# Nanobody variants against holo-[acyl-carrier-protein] synthase

The target is holo-[acyl-carrier-protein] synthase from Chlamydiota.

Target sequence: MIRGLGIDIIEVARINKVLEGENGRSFLERVFTSTESDYCRRHRSSAKHFAGRWAAKEAIAKALGTGLREEINWTDIEILNDDQGKPYVILSGRLNQKFENPNIMISISHCDTHASAVAIWTT

Starting nanobody binder, numbered sequentially rather than by an antibody scheme: EVQLVESGGGLVQPGGSLTLSCAASGFTVGDYQMAWYRQAPGKKRELVAGINLIGTTKYMDSVKGRFTISRDNAKNSVYLQMNSLRAEDTAVYYCARIKPNGMSYGRGADSWGQGTLVTVSS

Modelled complex:
Amino acid sequence: MIRGLGIDIIEVARINKVLEGENGRSFLERVFTSTESDYCRRHRSSAKHFAGRWAAKEAIAKALGTGLREEINWTDIEILNDDQGKPYVILSGRLNQKFENPNIMISISHCDTHASAVAIWTT
Amino acid sequence: EVQLVESGGGLVQPGGSLTLSCAASGFTVGDYQMAWYRQAPGKKRELVAGINLIGTTKYMDSVKGRFTISRDNAKNSVYLQMNSLRAEDTAVYYCARIKPNGMSYGRGADSWGQGTLVTVSS
């Protein structure tokens, strides 16, 4: 049963502008875990991968926020990769408790100019 | 010391326009989500508009298409352009700094200005 659906699309240039600005380090530390940042930095076009994770977190928050008024922090949602490079989601203990251990499926796509993500909350 | 100082409020006729300004000191506006709230007499303070770390904006339904939030990092300021004003827009408008960790645009305000009054009447 689908409990929620979220989608987000973002211009890679918006992320890159913040990363290149004087606040780029602070931005990374507030939005992404060190594990997420390390993974994104291993890629030649790291801005696309940061943008994809941003879009994924936005999509997940939208999927979980349907009919609920809970505050969600960026680091309540962690996007990791398995041994085969496939992205998967880790939620904080607080979110898992609030939503009764939700099953979240995601897909992330990007091109040179945009990144997008979809999230489906299932039971 | 963190300070937010609103300006630009005043008396305006229905259908008119006003630009509110929020000058920030003690921090860099680009490091935070920023928001405008308003409070009409006898009502709870409500979120009007927010702008996140990468410039994405969100608006309450009743102001979409009429109000525009913007940020100028060089002037360390946030603005609210208000067009097609209505009597129900009459309120004290507050600028707020929002903790950057939150995803819900405008929740988690940790600093407020003193407010600027907007009155829309004939």

Every structure and outcome here is a computed prediction, with no experimental confirmation.

1. Problem: Do N52L, L53I and R107H together affect how the binder binds the target? Solution: They don't appear to; predicted binding is about the same, and the start remains the running best. In the binder's CDR2 loop, L52 rests on target W54 as N52 does, while position 53 moves from target F27 to V18. In CDR3, H107 trades arginine's contacts with target R69 for packing against E71 and a hydrogen bond to N73. Binder K58 also gains a salt bridge to target E58, so gains and losses may cancel.

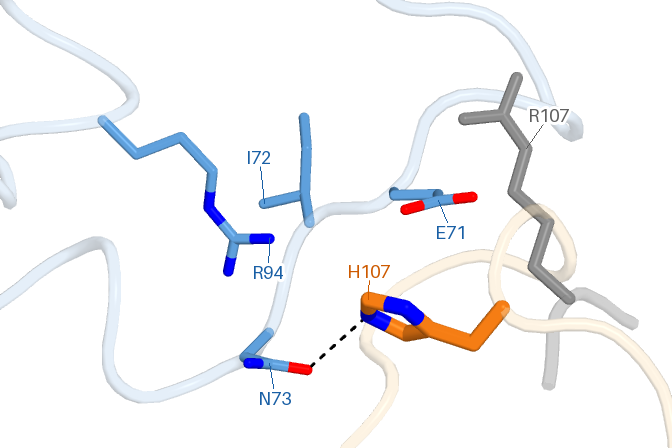
R107H near target E71, I72, N73 and R94, with the old binder laid onto the new pose, the old side chain gray, the new one orange and target residues blue. The close-ups each come from a single predicted structure, whose polar contacts are dashed; some don't hold up in repeat predictions, and the text doesn't count them.

2. Problem: Does the D31Y mutant represent an improvement in binding? Solution: No; predicted binding is neither better nor worse. In CDR1, D31 only grazes target N23 and S26, whereas tyrosine lies against N23 and makes a backbone hydrogen bond to target R30. Binder R107 meanwhile stops packing against target R69, which may offset the gain.

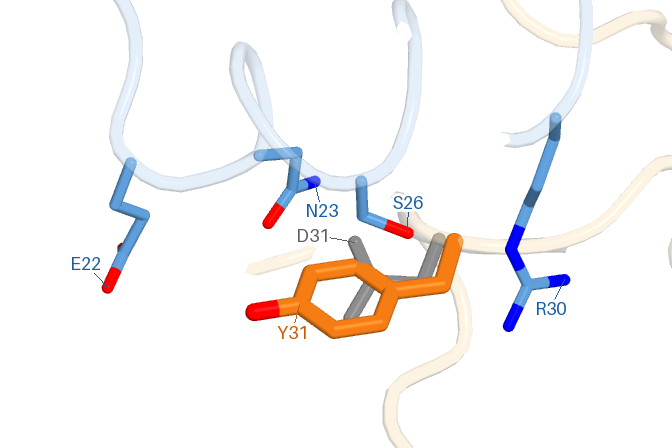
D31Y beside target E22, N23, S26 and R30.

3. Problem: Are Y105H and R107W likely to harm binding? Solution: No, the pair is predicted to be neutral. Binder position 105 stays at the fringe, near target E58. W107 loses arginine's hold on target R69 and finds no lasting partner, while binder I54 and G55 gain contacts with target R14. The R69 contacts therefore seem dispensable in this setting.

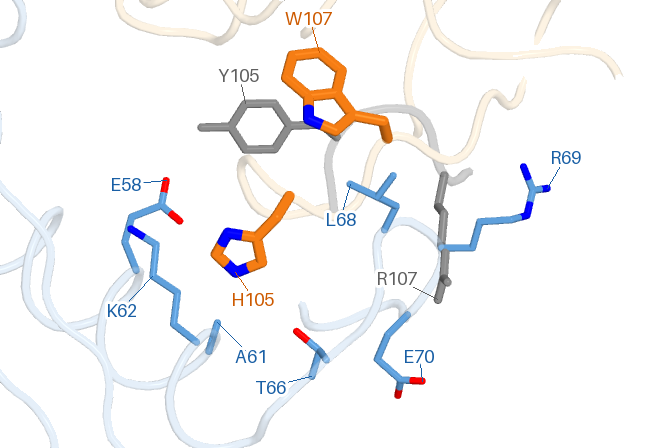
R107W and Y105H with target E58, A61, R69 and E70.

4. Problem: If we swap in G30Q, I54M and Y105R, does the binder hold the target any differently? Solution: Yes, its predicted hold is far weaker. No reliable pose emerges, so only the old contacts offer clues. Binder G30 and Y105 hardly reach the target, but I54 fills a hydrophobic pocket formed by target I10, I15, V18, F27 and W54. A longer, more flexible methionine may fit there poorly, although this mutant cannot separate the three changes.

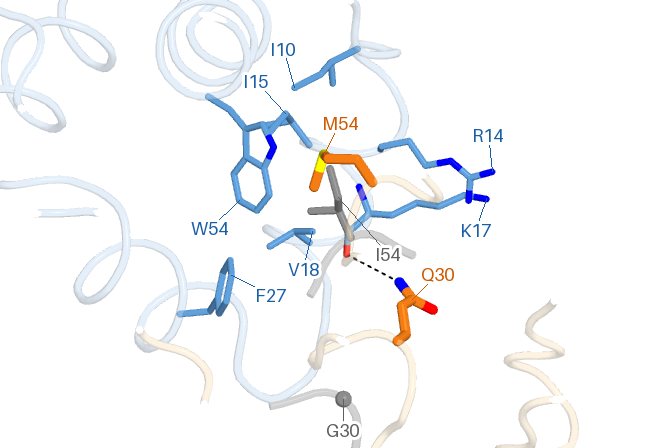
I54M and G30Q with target I10, I15, V18, F27 and W54.

5. Problem: Do S104A and G106E affect binding? Solution: They seem to: predicted binding improves, and both are carried forward in the new running best. A104, like the serine before it, skims the target loop around I72, and E106 brushes target E70 where glycine has no steady partner. Elsewhere, binder Y32 settles against target R30, I54 gains a backbone hydrogen bond to target R14, and R107 shifts from target R69 to E70. The benefit may be indirect, and neither change can claim it alone.

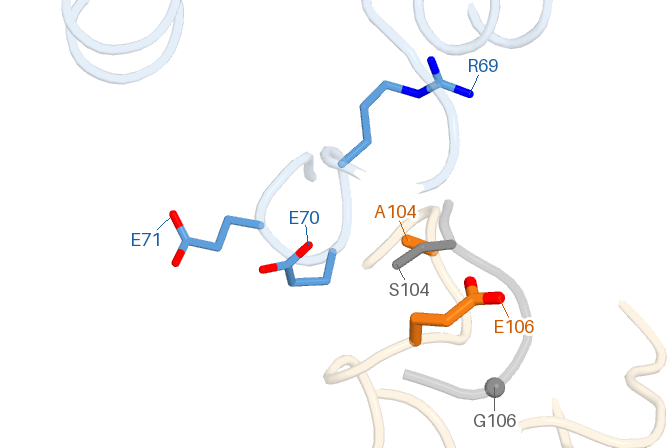
S104A and G106E near target R69, E70 and E71.

6. Problem: Does the mutant with I54V and R107D represent an improvement? Solution: No, it is a large predicted regression, with no dependable pose. Valine shortens the binder side chain in the pocket by target F27 and W54, and aspartate replaces an arginine lying against target E70. Poorer filling and charge repulsion are both plausible causes.

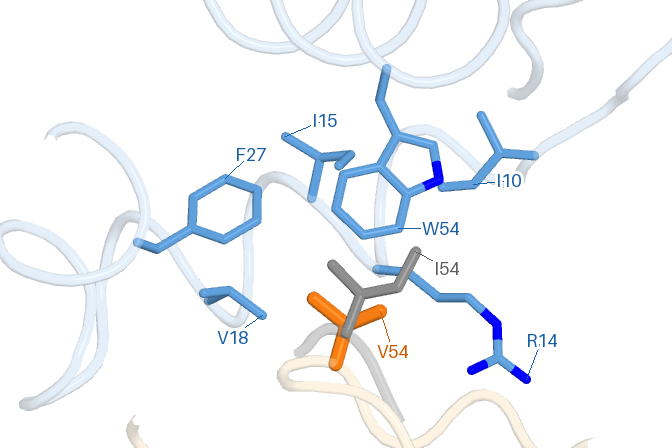
I54V, laid onto the earlier design's pose, among target I10, I15, V18, F27 and W54.

7. Problem: Is R107D alone likely to be harmful? Solution: Yes, it is predicted to be very harmful. Arginine's packing against target E70 gives way to a glancing contact with target R69. Since mutants of the start tolerate histidine or tryptophan here, the likelier trouble is the added negative charge, near target E70 and E71 and now next to binder E106.

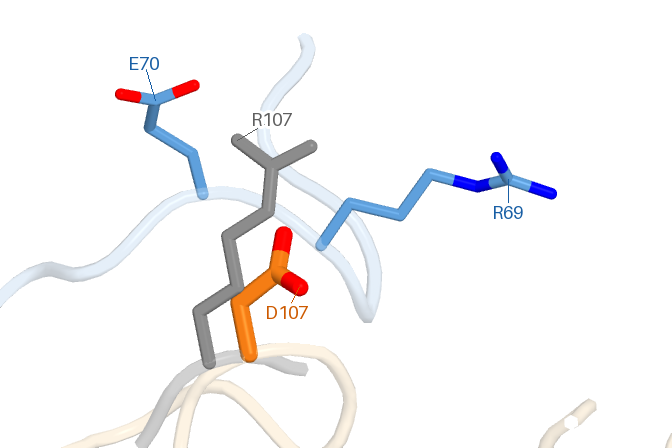
R107D beside target R69 and E70.

8. Problem: If we swap in N52E, does the binder hold on any differently? Solution: Yes, its modelled hold weakens. Neutral N52 rests against target W54, whereas glutamate brings a negative charge close to target E58, probably causing repulsion. Binder Y32 also leaves target R30. New contacts, including a salt bridge from binder K58 to target E58, do not make up the difference.

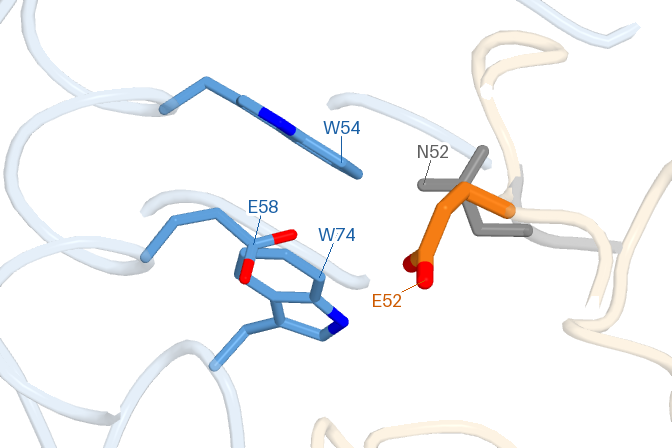
N52E with target W54, E58 and W74.

9. Problem: Do G30R, E106R and R107Y affect binding? Solution: They seem to: predicted binding weakens. Binder position 30, previously just touching target N23, now puts a positive charge near target K17. R106 remains peripheral, Y107 lies against target R69 instead of E70, and binder N101 loses its packing with target N73. Repulsion from K17 may contribute, but it is not tested separately.

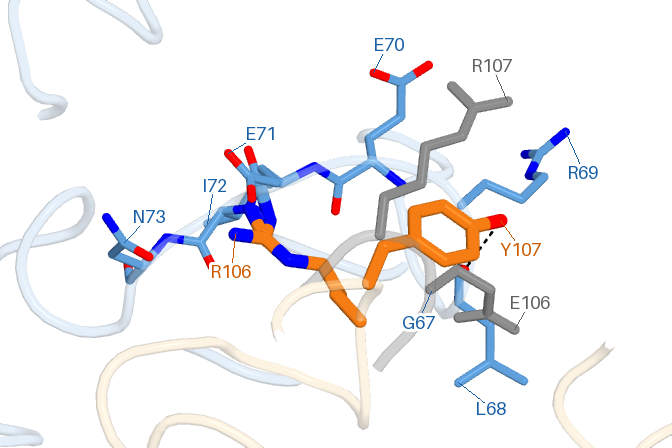
E106R and R107Y along target residues G67 to N73.

10. Problem: Does combining I54V, M103P and A104G improve binding? Solution: No, the prediction is a large regression, and the binder cannot be placed with confidence. In the running best, M103 nestles among target K57, A61, I72, N73 and W74, and its backbone hydrogen-bonds to that of I72. Proline lacks both the long side chain and the backbone NH. That could be costly, but so could shrinking binder I54 in its pocket or loosening CDR3 with glycine.

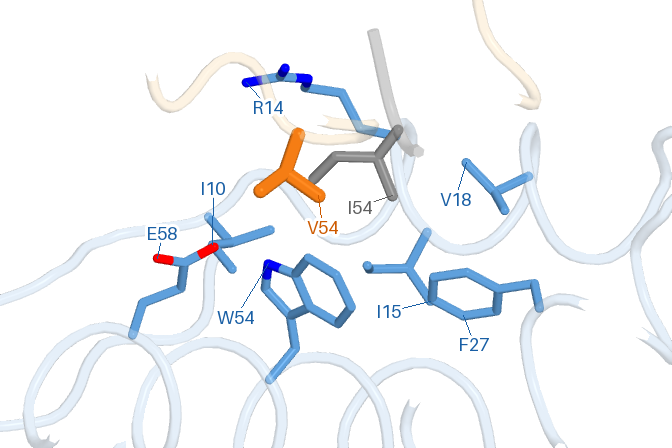
I54V with target I10, I15, V18, F27, W54 and E58.

11. Problem: Are D31K, G102M and G108S likely to be harmful? Solution: No, they are expected to be neutral, and the running best stands. K31 loses aspartate's hydrogen bond to target N23 but keeps the packing there and the backbone bond to target R30. M102 keeps its backbone bond to target W74, and S108 gives up only a faint touch on target E70. Bonds made through the backbone may explain why such different side chains are accepted.

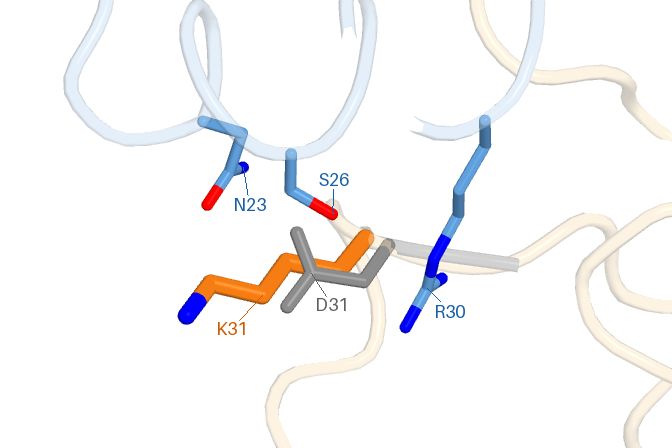
D31K beside target N23, S26 and R30.

12. Problem: With A104G and R107D swapped in, does the binder hold on any differently? Solution: Yes, it is predicted to hold far less well, and no trustworthy pose results. Binder A104 has only light contacts to lose, while R107 lies against target E70. R107D is already very damaging alone, so this mutant says little about glycine at 104.

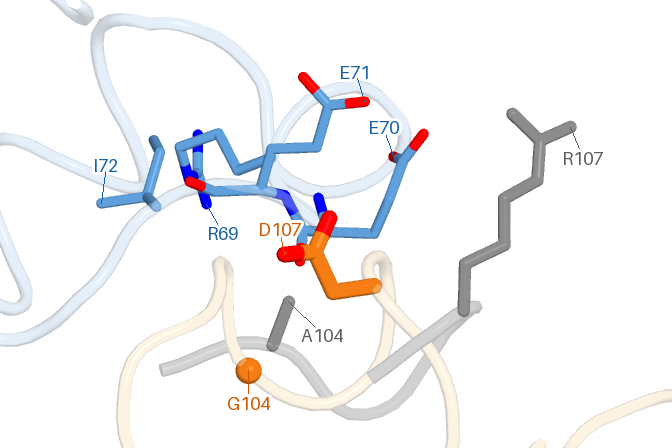
A104G and R107D, laid onto the earlier design's pose, near target R69 to I72.

13. Problem: Does L53W affect how the binder binds? Solution: It seems to: predicted binding weakens sharply. Leucine sits against target F27 and W54; tryptophan keeps these and also reaches target R30, V31 and W74. However, binder I54 loses its backbone hydrogen bond to target R14. The bulky ring may push CDR2 out of position, so touching more of the target need not mean fitting it better.

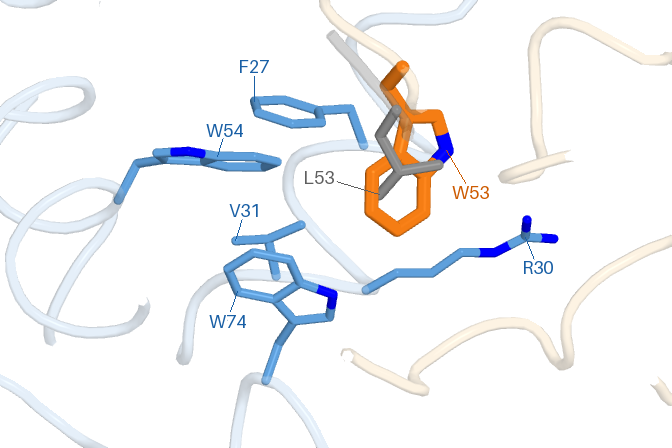
L53W among target F27, R30, V31, W54 and W74.

14. Problem: Does the mutant with G102S, A104S and Y105F represent an improvement? Solution: Yes, a predicted improvement, and it becomes the running best, with the starting serine back at 104. The changed residues' own contacts explain little: S102 keeps the backbone bond to target W74, S104 still skims target E70 and I72, and position 105 still has no steady partner. Binder R107 regains packing against target R69 and a hydrogen bond to its backbone, which suggests that the changes together reseat CDR3.

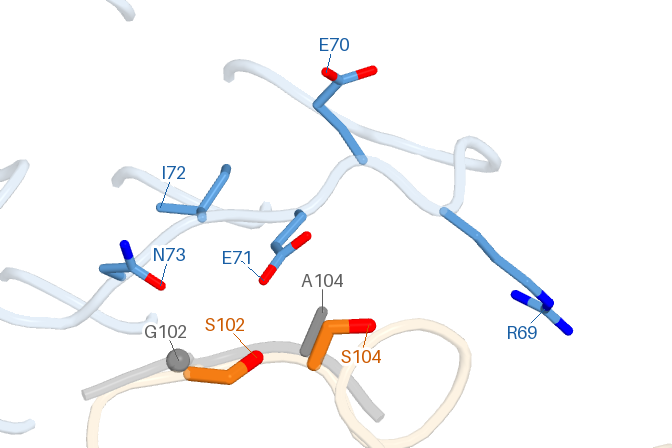
G102S and A104S along target residues R69 to N73.

15. Problem: Are D31L, Y32W and M103F likely to harm binding? Solution: Yes, the predicted harm is large. L31 lies against target N23, S26 and F27 but lacks the backbone bond to target R30, which W32, like tyrosine, hardly reaches. F103 occupies methionine's site without the backbone bond to target I72, and binder N101 and S102 lose theirs to target W74. The rigid ring may pry CDR3 away, though the CDR1 changes could share the blame.

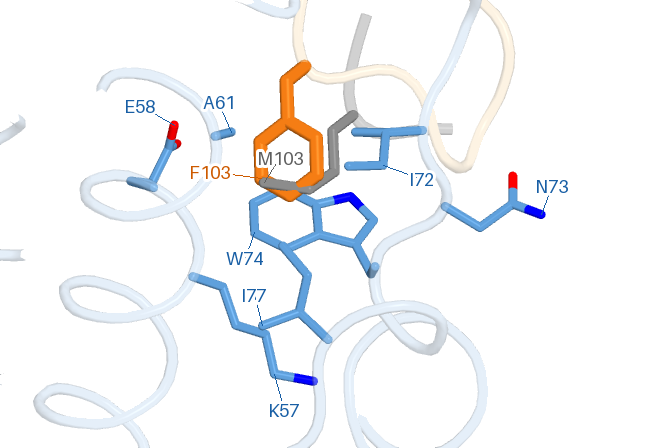
M103F among target K57, E58, A61, I72, N73, W74 and I77.

16. Problem: If we swap in Y32N, S102D and E106L, does the hold differ? Solution: Yes, the computed hold is weaker. Unlike glutamate, L106 packs along target L68 to E71, but N32 has no steady contact and D102 loses the backbone bond to target W74. The salt bridge from binder K99 to target E71 also goes, as does the contact of binder I54 with target V18. The new packing may come at the expense of more useful contacts, with no single change clearly responsible.

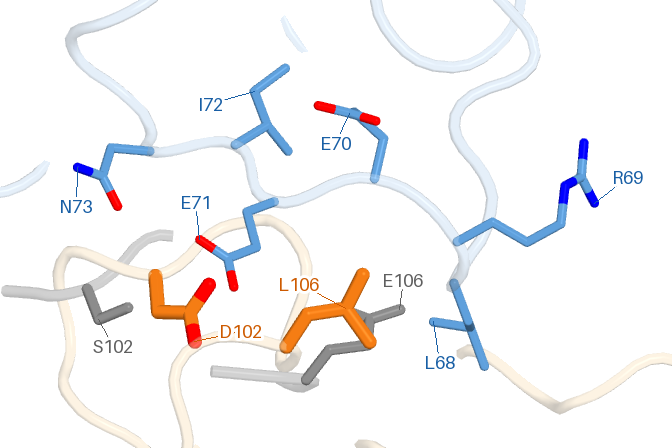
E106L and S102D along target L68 to N73, with the old binder laid onto the new pose.

17. Problem: Does N52S affect how the binder binds? Solution: It seems to: predicted binding improves, and this mutant becomes the running best. Serine rests on target W54 as asparagine does, and binder T56 now meets target R14. A small, uncharged side chain may let CDR2 settle without repelling target E58. The T56 contact also appears in the mutants with leucine or glutamate at 52, so it cannot explain the gain alone.

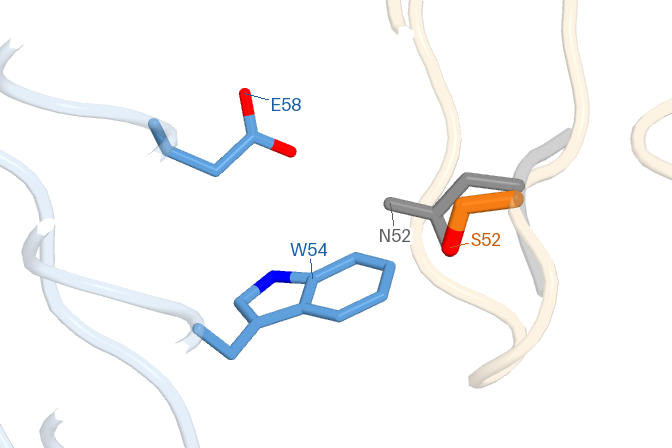
N52S beside target W54 and E58.

The best design overall carries N52S, G102S, Y105F and G106E. It has a confidently modelled interface and is predicted to bind far better than the start.

Final sequence: EVQLVESGGGLVQPGGSLTLSCAASGFTVGDYQMAWYRQAPGKKRELVAGISLIGTTKYMDSVKGRFTISRDNAKNSVYLQMNSLRAEDTAVYYCARIKPNSMSFERGADSWGQGTLVTVSS

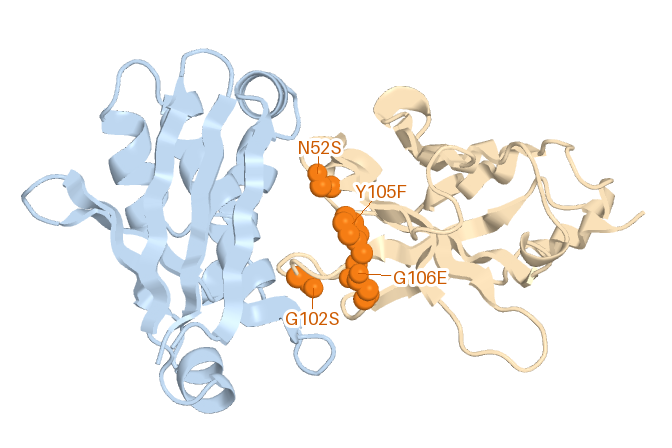
The whole final complex, with the target pale blue, the binder pale orange and side chains that differ from the start as orange spheres.

For this target, the predictions favor two hydrophobic anchors on the binder. In CDR2, I54 fills the pocket lined by target I10, I15, V18, F27 and W54, supported by a medium-sized aliphatic residue at 53 and a small, neutral serine at 52. In CDR3, flexible M103 lies between the target helix at K57 to A61 and target I72 to W74, while binder residues 101 to 103 supply backbone hydrogen bonds. Every mutant that replaces either anchor fares far worse, though always with other changes present.

Around the anchors, the predictions favor S102, F105 and E106 in combination, with K99 pairing with target E71 and R107 lying along target R69 and E70. Binder position 31 accepts varied side chains. The predictions argue against aspartate at 107, glutamate at 52, tryptophan at 53, and extra packing that costs the backbone hydrogen bonds to target R14, I72 or W74.